The target was a putative bacterial endonuclease, or possibly one domain of it, and the binder was a 78-residue helical minibinder.

Target sequence: MRQRQPAVYIMASKRNGTLYTGVTSNLPRRVWQHREGAGGFSERYDCRLLVWFEMHGTMELAIVREKQIKAGSRAKKLKLIETENPLWRDLWPDIIDGAE

Starting binder sequence: DEERRRFIRKLRKIANRVKRALRENGLSEEDVKEIERFYYFFVRWIESNNIRVTEKKLRKIERIFWSIADDAKREARQ

Backbone model:
Amino acid sequence: MRQRQPAVYIMASKRNGTLYTGVTSNLPRRVWQHREGAGGFSERYDCRLLVWFEMHGTMELAIVREKQIKAGSRAKKLKLIETENPLWRDLWPDIIDGAE
Amino acid sequence: DEERRRFIRKLRKIANRVKRALRENGLSEEDVKEIERFYYFFVRWIESNNIRVTEKKLRKIERIFWSIADDAKREARQ
Repeated sequence: MRQRQPAVYIMASKRNGTLYTGVTSNLPRRVWQHREGAGGFSERYDCRLLVWFEMHGTMELAIVREKQIKAGSRAKKLKLIETENPLWRDLWPDIIDGAE
Repeated sequence: DEERRRFIRKLRKIANRVKRALRENGLSEEDVKEIERFYYFFVRWIESNNIRVTEKKLRKIERIFWSIADDAKREARQ
């Protein structure tokens, strides 16, 4: 019944807006927290759209990946987003509904 | 519309079961409130976006509710 899986994700305020990179062991909960305006950078900059994510097998792997992404340029983050999500769709329904 | 209301009633039952489990395990009322807030977030999401309701989606959402409860239990031990 548990649905914990490590993930790295990027939240955005809007298309090509302010970006927030994070890592979590519970992506639905973390995204919900962002969407409710709870805490920190995302609340201040209204980063409520989940625009990119990547599932990992362990938190160790996810943390390494998050560090790589945070160390990278804004342009690299935009490339990650636009390669898989060129329309900047809110991906929240995808993590709730899933592919089945 | 009746189908959507029935789905929301099932979500309320799930949320209540999870809240009861948290209380039975000695977790705080703040942890219980998080479950309640998550329930209302889902209701708003379903109603505002005309989300198609299915039994598969209900089961997925139930698993998410329990994952949040599990996180709360894990955090309480630290």

The site on the target combined a helical stretch bearing Pro28, Arg29, Trp32, Arg35 and Glu36 with a C-terminal patch of Trp92, Pro93, Ile96 and Asp97. Gln3, Arg4 and Asn26 lay in adjoining loops. The binder faced this surface with its second and third helices.

All structures were modeled, and every effect on binding is a prediction rather than a measurement. Each candidate was built from and compared with the reference, the best design up to that point.

## Candidate 1: K60R, S67D, E75S

Once K60R, S67D and E75S were in the sequence, predicted affinity was lower. In the binder's third helix, Lys60 had packed against target Ile96, Ser67 had hydrogen-bonded to Asn26, and Glu75 had formed a salt bridge with Arg29. Serine could not preserve that charge pair, but the variant had no reliable pose and the cause remained unresolved.

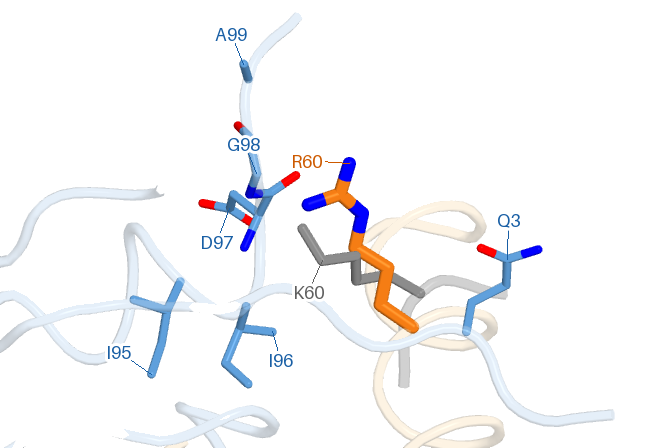
K60R near target Ile96 and Asp97, with the old side chain in gray, the new one in orange and target residues in blue. These views use one predicted model apiece and draw its polar contacts as dashes; some don't hold up in repeat predictions, and the text doesn't count them.

## Candidate 2: D71I

D71I seemed to diminish modeled affinity. Binder Asp71 had formed salt bridges with target Arg4 and Arg29 and a hydrogen bond with Asn26. No dependable pose emerged, but an isoleucine side chain can supply neither interaction, suggesting that this polar patch favored a carboxylate.

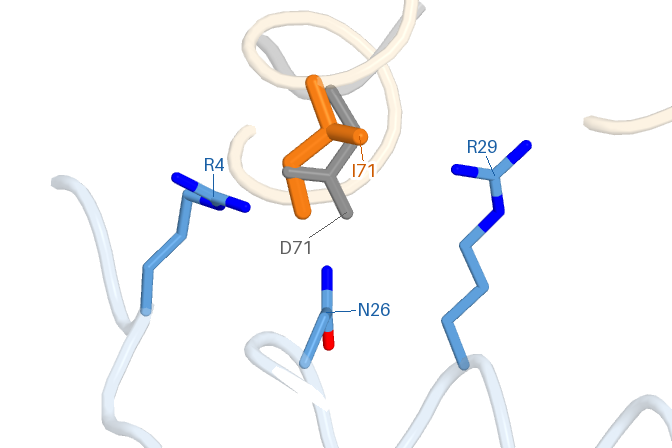
D71I overlaid on the reference pose, with target Arg4, Asn26 and Arg29.

## Candidate 3: E34M, K57R

The binder bearing E34M and K57R underperformed the reference in predicted binding. Binder Glu34 had paired with target Arg29, and Lys57 with Asp97. Arginine retained the positive charge, whereas methionine removed the negative one. A lost salt bridge was thus plausible, though the uncertain pose could not confirm it.

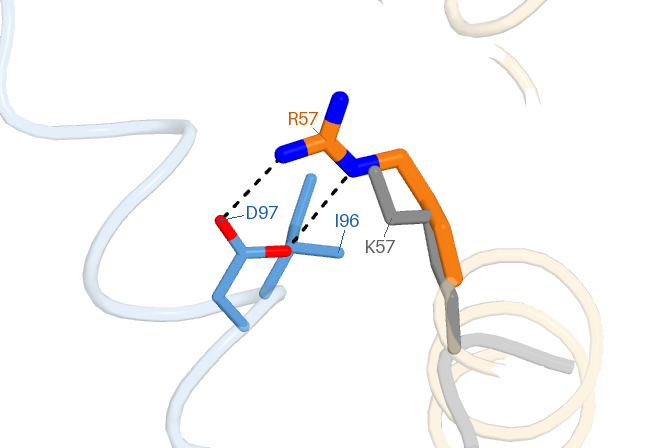
K57R beside target Ile96 and Asp97.

## Candidate 4: F41Y, R63H

The variant with F41Y and R63H was predicted to bind worse. Phe41, in the binder's second helix, had packed against target Trp32, Arg35 and Trp92, while Arg63 had only grazed Met1 and Gln3. The variant could not be placed with confidence, and neither substitution could be singled out.

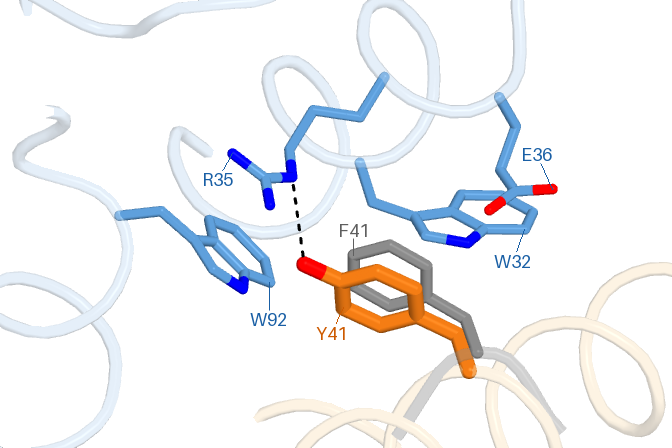
F41Y among target Trp32, Arg35, Glu36 and Trp92.

## Candidate 5: E34Q, F42Y, R74K

When introduced together, E34Q, F42Y and R74K impaired predicted binding. Glutamine neutralized a binder partner of target Arg29, tyrosine added a hydroxyl to a ring that had rested on Ile96, and lysine kept a positive charge near target Arg4. Without a trustworthy pose, their contributions remained unclear.

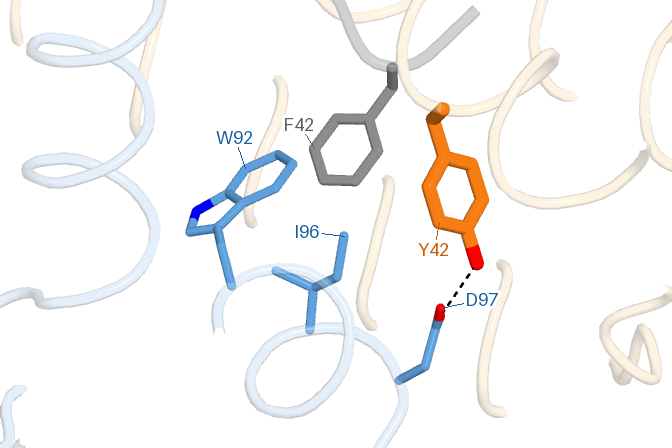
F42Y near target Trp92, Ile96 and Asp97.

## Candidate 6: F38W, F41N

The complex with the F38W and F41N variant was computed to be less tight than the reference complex. Both binder phenylalanines had packed against target Trp32. Tryptophan may have crowded that surface, or the small, polar asparagine may have left it uncovered; the pose was too uncertain to tell.

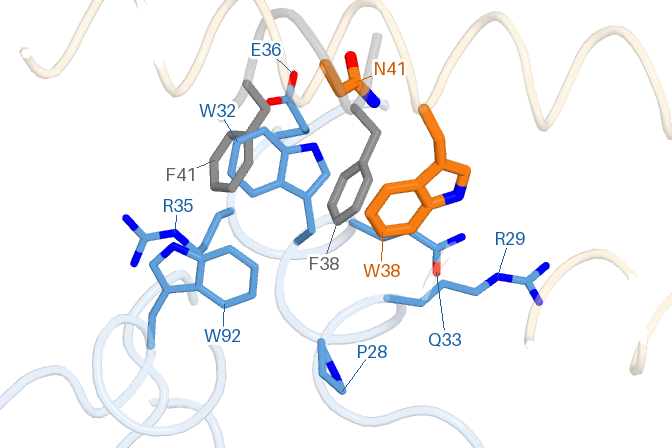
F41N and F38W around target Trp32, Arg35 and Trp92.

## Candidate 7: S67T

With S67T in place, expected affinity fell. Binder Ser67 had touched target Gln3 and hydrogen-bonded to Asn26. Threonine keeps the hydroxyl, but its branched side chain may have suited the helix or the available space less well. No firm pose was available to check this.

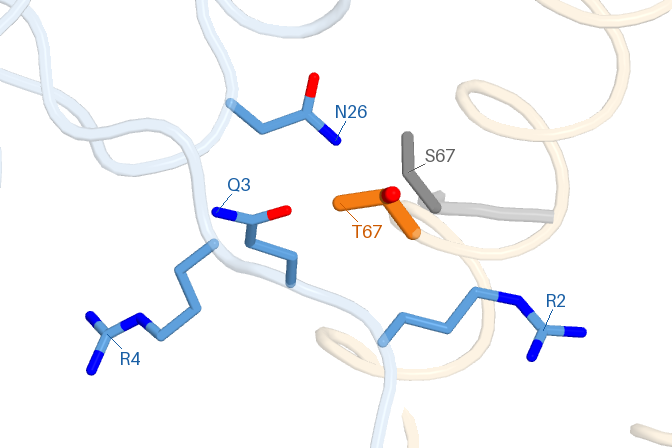
S67T beside target Gln3 and Asn26.

## Candidate 8: F41H

F41H appeared to weaken modeled binding and left the pose unresolved. Histidine is smaller and more polar than phenylalanine, so it probably covered target Trp32, Arg35 and Trp92 less effectively. Together with candidate 6, this suggested that binder position 41 needed a larger, more hydrophobic ring.

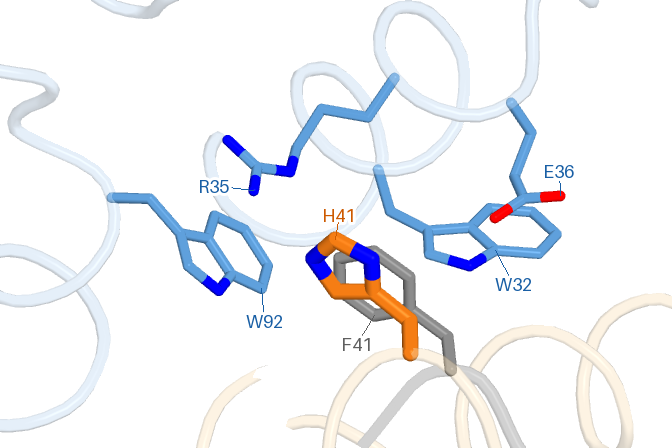
F41H facing target Trp32, Arg35 and Trp92.

## Candidate 9: W66M

The binder carrying W66M fell short of the reference in predicted affinity. Trp66, in the third helix, had made no persistent contact with the target, and the variant lacked a convincing pose. The contacts did not explain the loss.

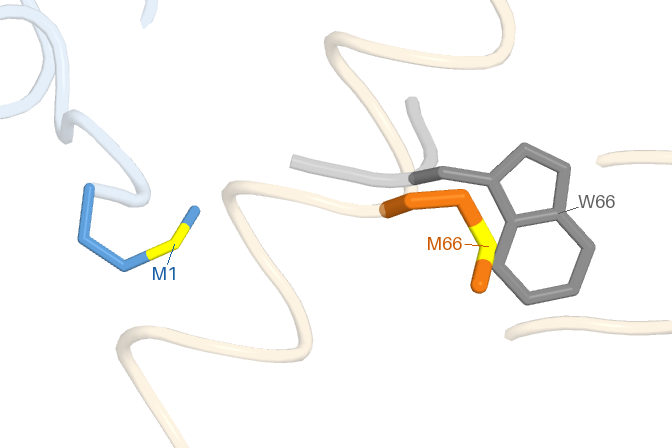
W66M with target Met1.

## Candidate 10: K10G, F41Y

The K10G and F41Y variant was predicted to bind better and became the reference. Position 10, in the binder's first helix, made no steady target contact before or after. Tyr41 kept the packing against target Trp32 and Arg35 but not Trp92. Binder Lys60 also lost its packing on Ile96, and Ser67 its packing on Gln3.

These changes did not account for the gain. Because F41Y had also been part of the poorer candidate 4, its effect could not be separated from that of the accompanying substitution.

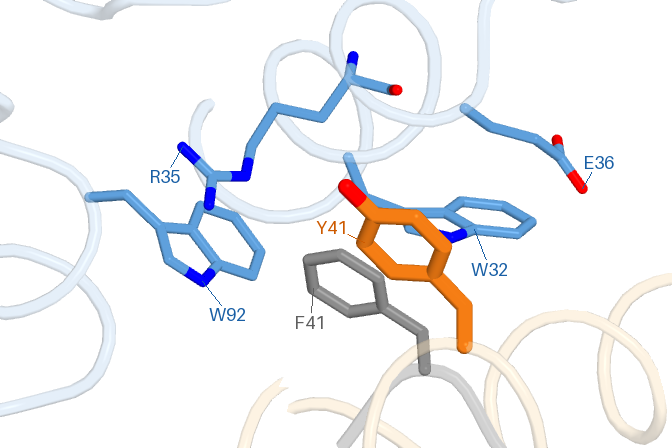
F41Y with target Trp32, Arg35, Glu36 and Trp92.

## Candidate 11: R74E

Introduced into this binder, R74E improved predicted binding and was carried forward. Binder Arg74, near the end of the third helix, had held a positive charge close to target Arg4. Glu74 made only marginal contact with that residue, so the gain probably reflected relief of repulsion rather than a new salt bridge.

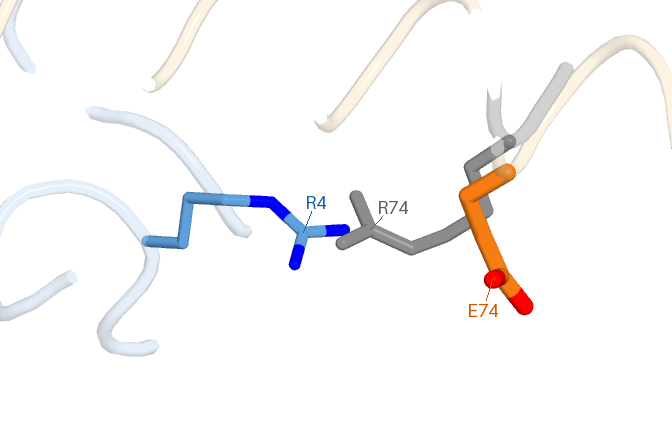
R74E beside target Arg4.

## Candidate 12: E34A, F42Y, I64H

The complex with the E34A, F42Y and I64H variant was modeled as far weaker, with no reliable pose. Alanine removed the binder carboxylate that had paired with target Arg29. Phe42 had packed against Trp92 and Ile96, and Ile64 against Gln3, Pro28 and Ile96. More polar side chains may have suited these largely nonpolar contacts poorly, although no substitution was isolated.

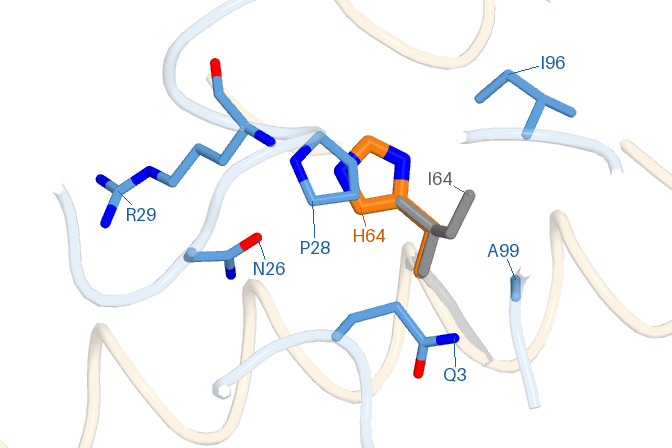
I64H overlaid on the reference pose, near target Gln3, Pro28 and Ile96.

## Candidate 13: K56R, K60N

Once K56R and K60N were present, predicted affinity was essentially unchanged, and the reference stood. Binder Arg56 merely brushed target Asp97, where Lys56 had made no steady contact. Asn60 gave up the lysine's packing on Asp97 but kept the hydrogen bond to its backbone, showing that a neutral amide could fill that role in the model.

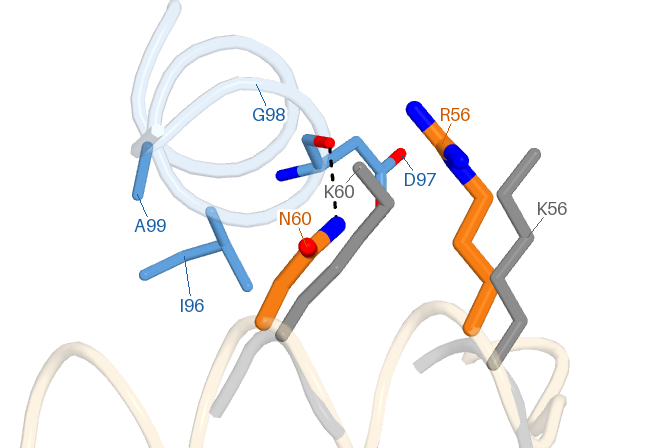
K60N and K56R near target Ile96, Asp97 and Gly98.

## Candidate 14: R4K, F42M, K60N

R4K, F42M and K60N together seemed to enhance modeled affinity greatly, and all three entered the reference. Binder position 4 stayed clear of the target. Met42 packed against target Ile96 without the phenylalanine's Trp92 contact, and Asn60 again bonded to the Asp97 backbone. Binder Ile68 gained packing on Trp32, while Ile64 lost contact with Gln3.

The flexible methionine may have let the helices settle more closely. K60N had brought no gain alongside K56R, which pointed toward the other substitutions or the combination without establishing either.

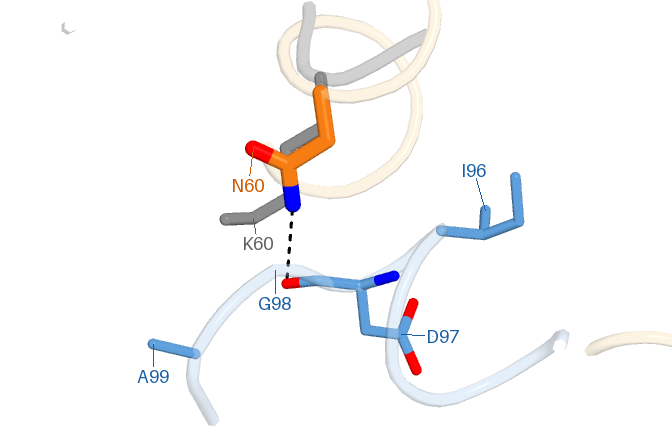
K60N beside target Ile96, Asp97 and Gly98.

## Candidate 15: F38A, N60Y

The binder bearing F38A and N60Y underperformed the reference by a wide margin in predicted binding. Alanine removed a ring that had packed against target Trp32, and bulky tyrosine replaced the amide bonded to the Asp97 backbone. Either could have been damaging, and no well-defined pose distinguished them.

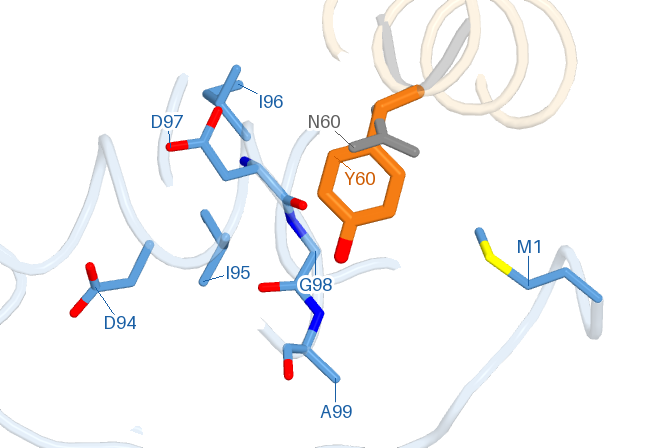
N60Y overlaid on the reference pose, near target Ile96, Asp97 and Ala99.

## Candidate 16: I51V, A72I

The I51V and A72I variant was expected to bind about as well as the reference and was not adopted. Position 51, in a binder loop, made no lasting target contact with either side chain. Ile72 just reached target Arg29, which alanine had not, apparently too lightly to matter.

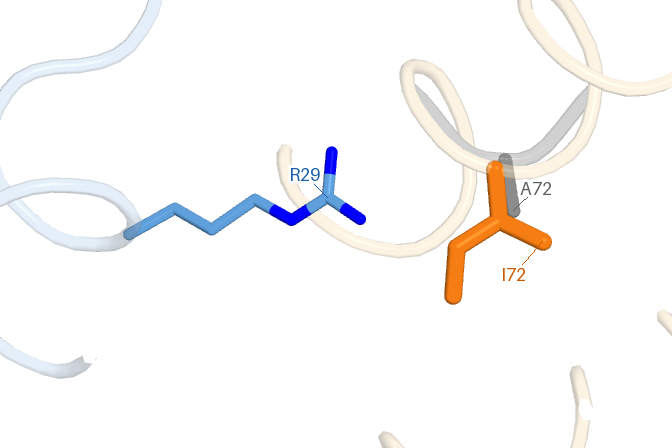
A72I near target Arg29.

## Candidate 17: R44Q

When introduced alone, R44Q had no appreciable effect on predicted binding, and Arg44 was kept. Glutamine lost the salt bridge from the binder's second helix to target Glu36, while binder Ile64 regained contact with Gln3. The bridge either contributed little or its loss was offset.

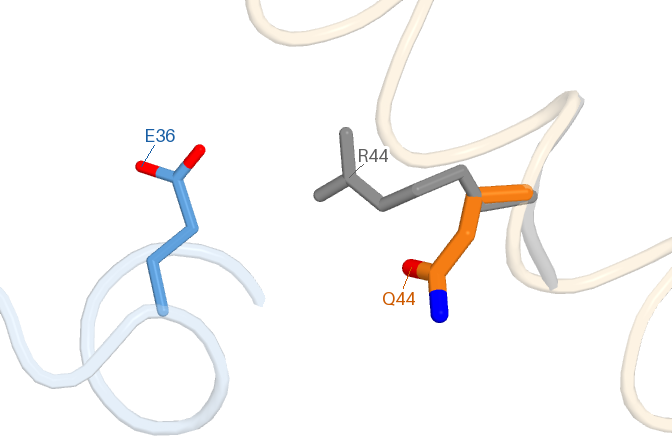
R44Q near target Glu36.

## Candidate 18: E47L, D71T

The complex with the E47L and D71T variant was predicted to be far less tight. Binder position 47 remained out of steady contact. Thr71 still hydrogen-bonded to target Asn26 and packed against Arg29, but the salt bridge with Arg29 was gone. Binder Ser67 also lost its bond to Asn26, and Ile68 its packing on Trp32.

New contacts, from binder Arg37 to target Glu36 and from Asn60 to Ile96 and Ala99, evidently did not compensate. The result agreed with D71I in suggesting a need for negative charge here, although E47L may have contributed.

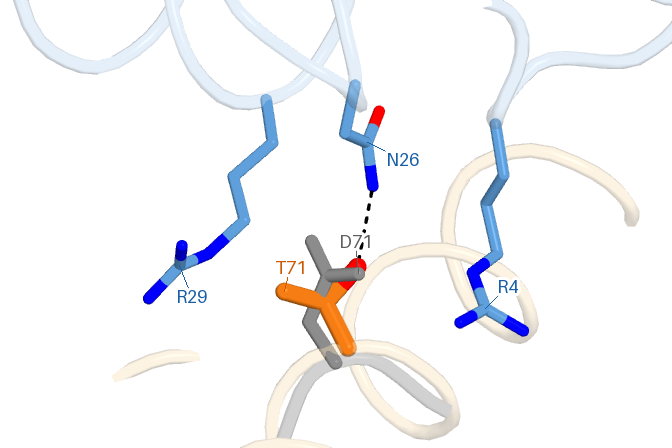
D71T with target Arg4, Asn26 and Arg29.

## Final design

Candidate 14 was the best design overall. It carried R4K, K10G, F41Y, F42M, K60N and R74E, had a confidently modeled interface, and was predicted to bind far better than the starting binder.

Final binder sequence: DEEKRRFIRGLRKIANRVKRALRENGLSEEDVKEIERFYYYMVRWIESNNIRVTEKKLRNIERIFWSIADDAKEEARQ

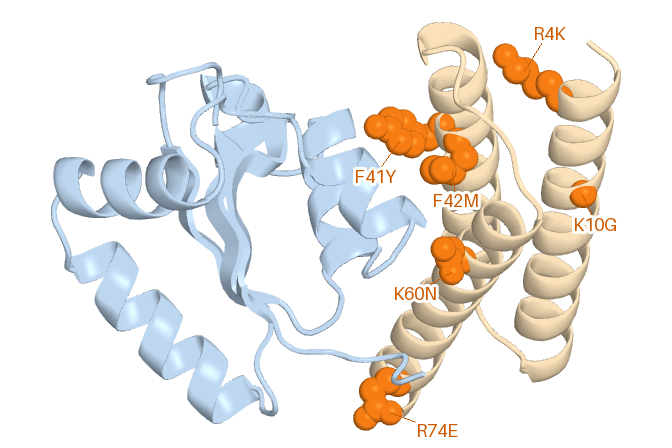
The final complex, with the target in pale blue, the binder in pale orange and side chains that differ from the start as orange spheres.

## What the predictions favored

The predictions favored a hydrophobic center. Binder Phe38, Tyr41 and Ile68 packed against target Trp32, and in the final model Tyr41 also touched Trp92 and hydrogen-bonded to Arg35. Met42, Trp45, Ile61 and Ile64 covered target Ile96, with Trp45 extending over Trp92 and Pro93. Position 41 suited phenylalanine or tyrosine, and position 42 a nonpolar side chain.

Around this center, the models favored acidic binder residues facing the target's arginines: Glu34, Asp71 and Glu75 at Arg29, and Glu74 near Arg4. Binder Ser67 and Asp71 hydrogen-bonded to target Asn26, while Lys57 and Asn60 engaged the side chain and backbone of Asp97, respectively. The salt bridge from binder Arg44 appeared dispensable.

Single substitutions argued against histidine at binder position 41, methionine at 66, threonine at 67, isoleucine at 71 and arginine at 74. Combined substitutions suggested, less firmly, avoiding loss of charge at 34 or 75, tyrosine at 42, and replacement of Phe38 or Ile64.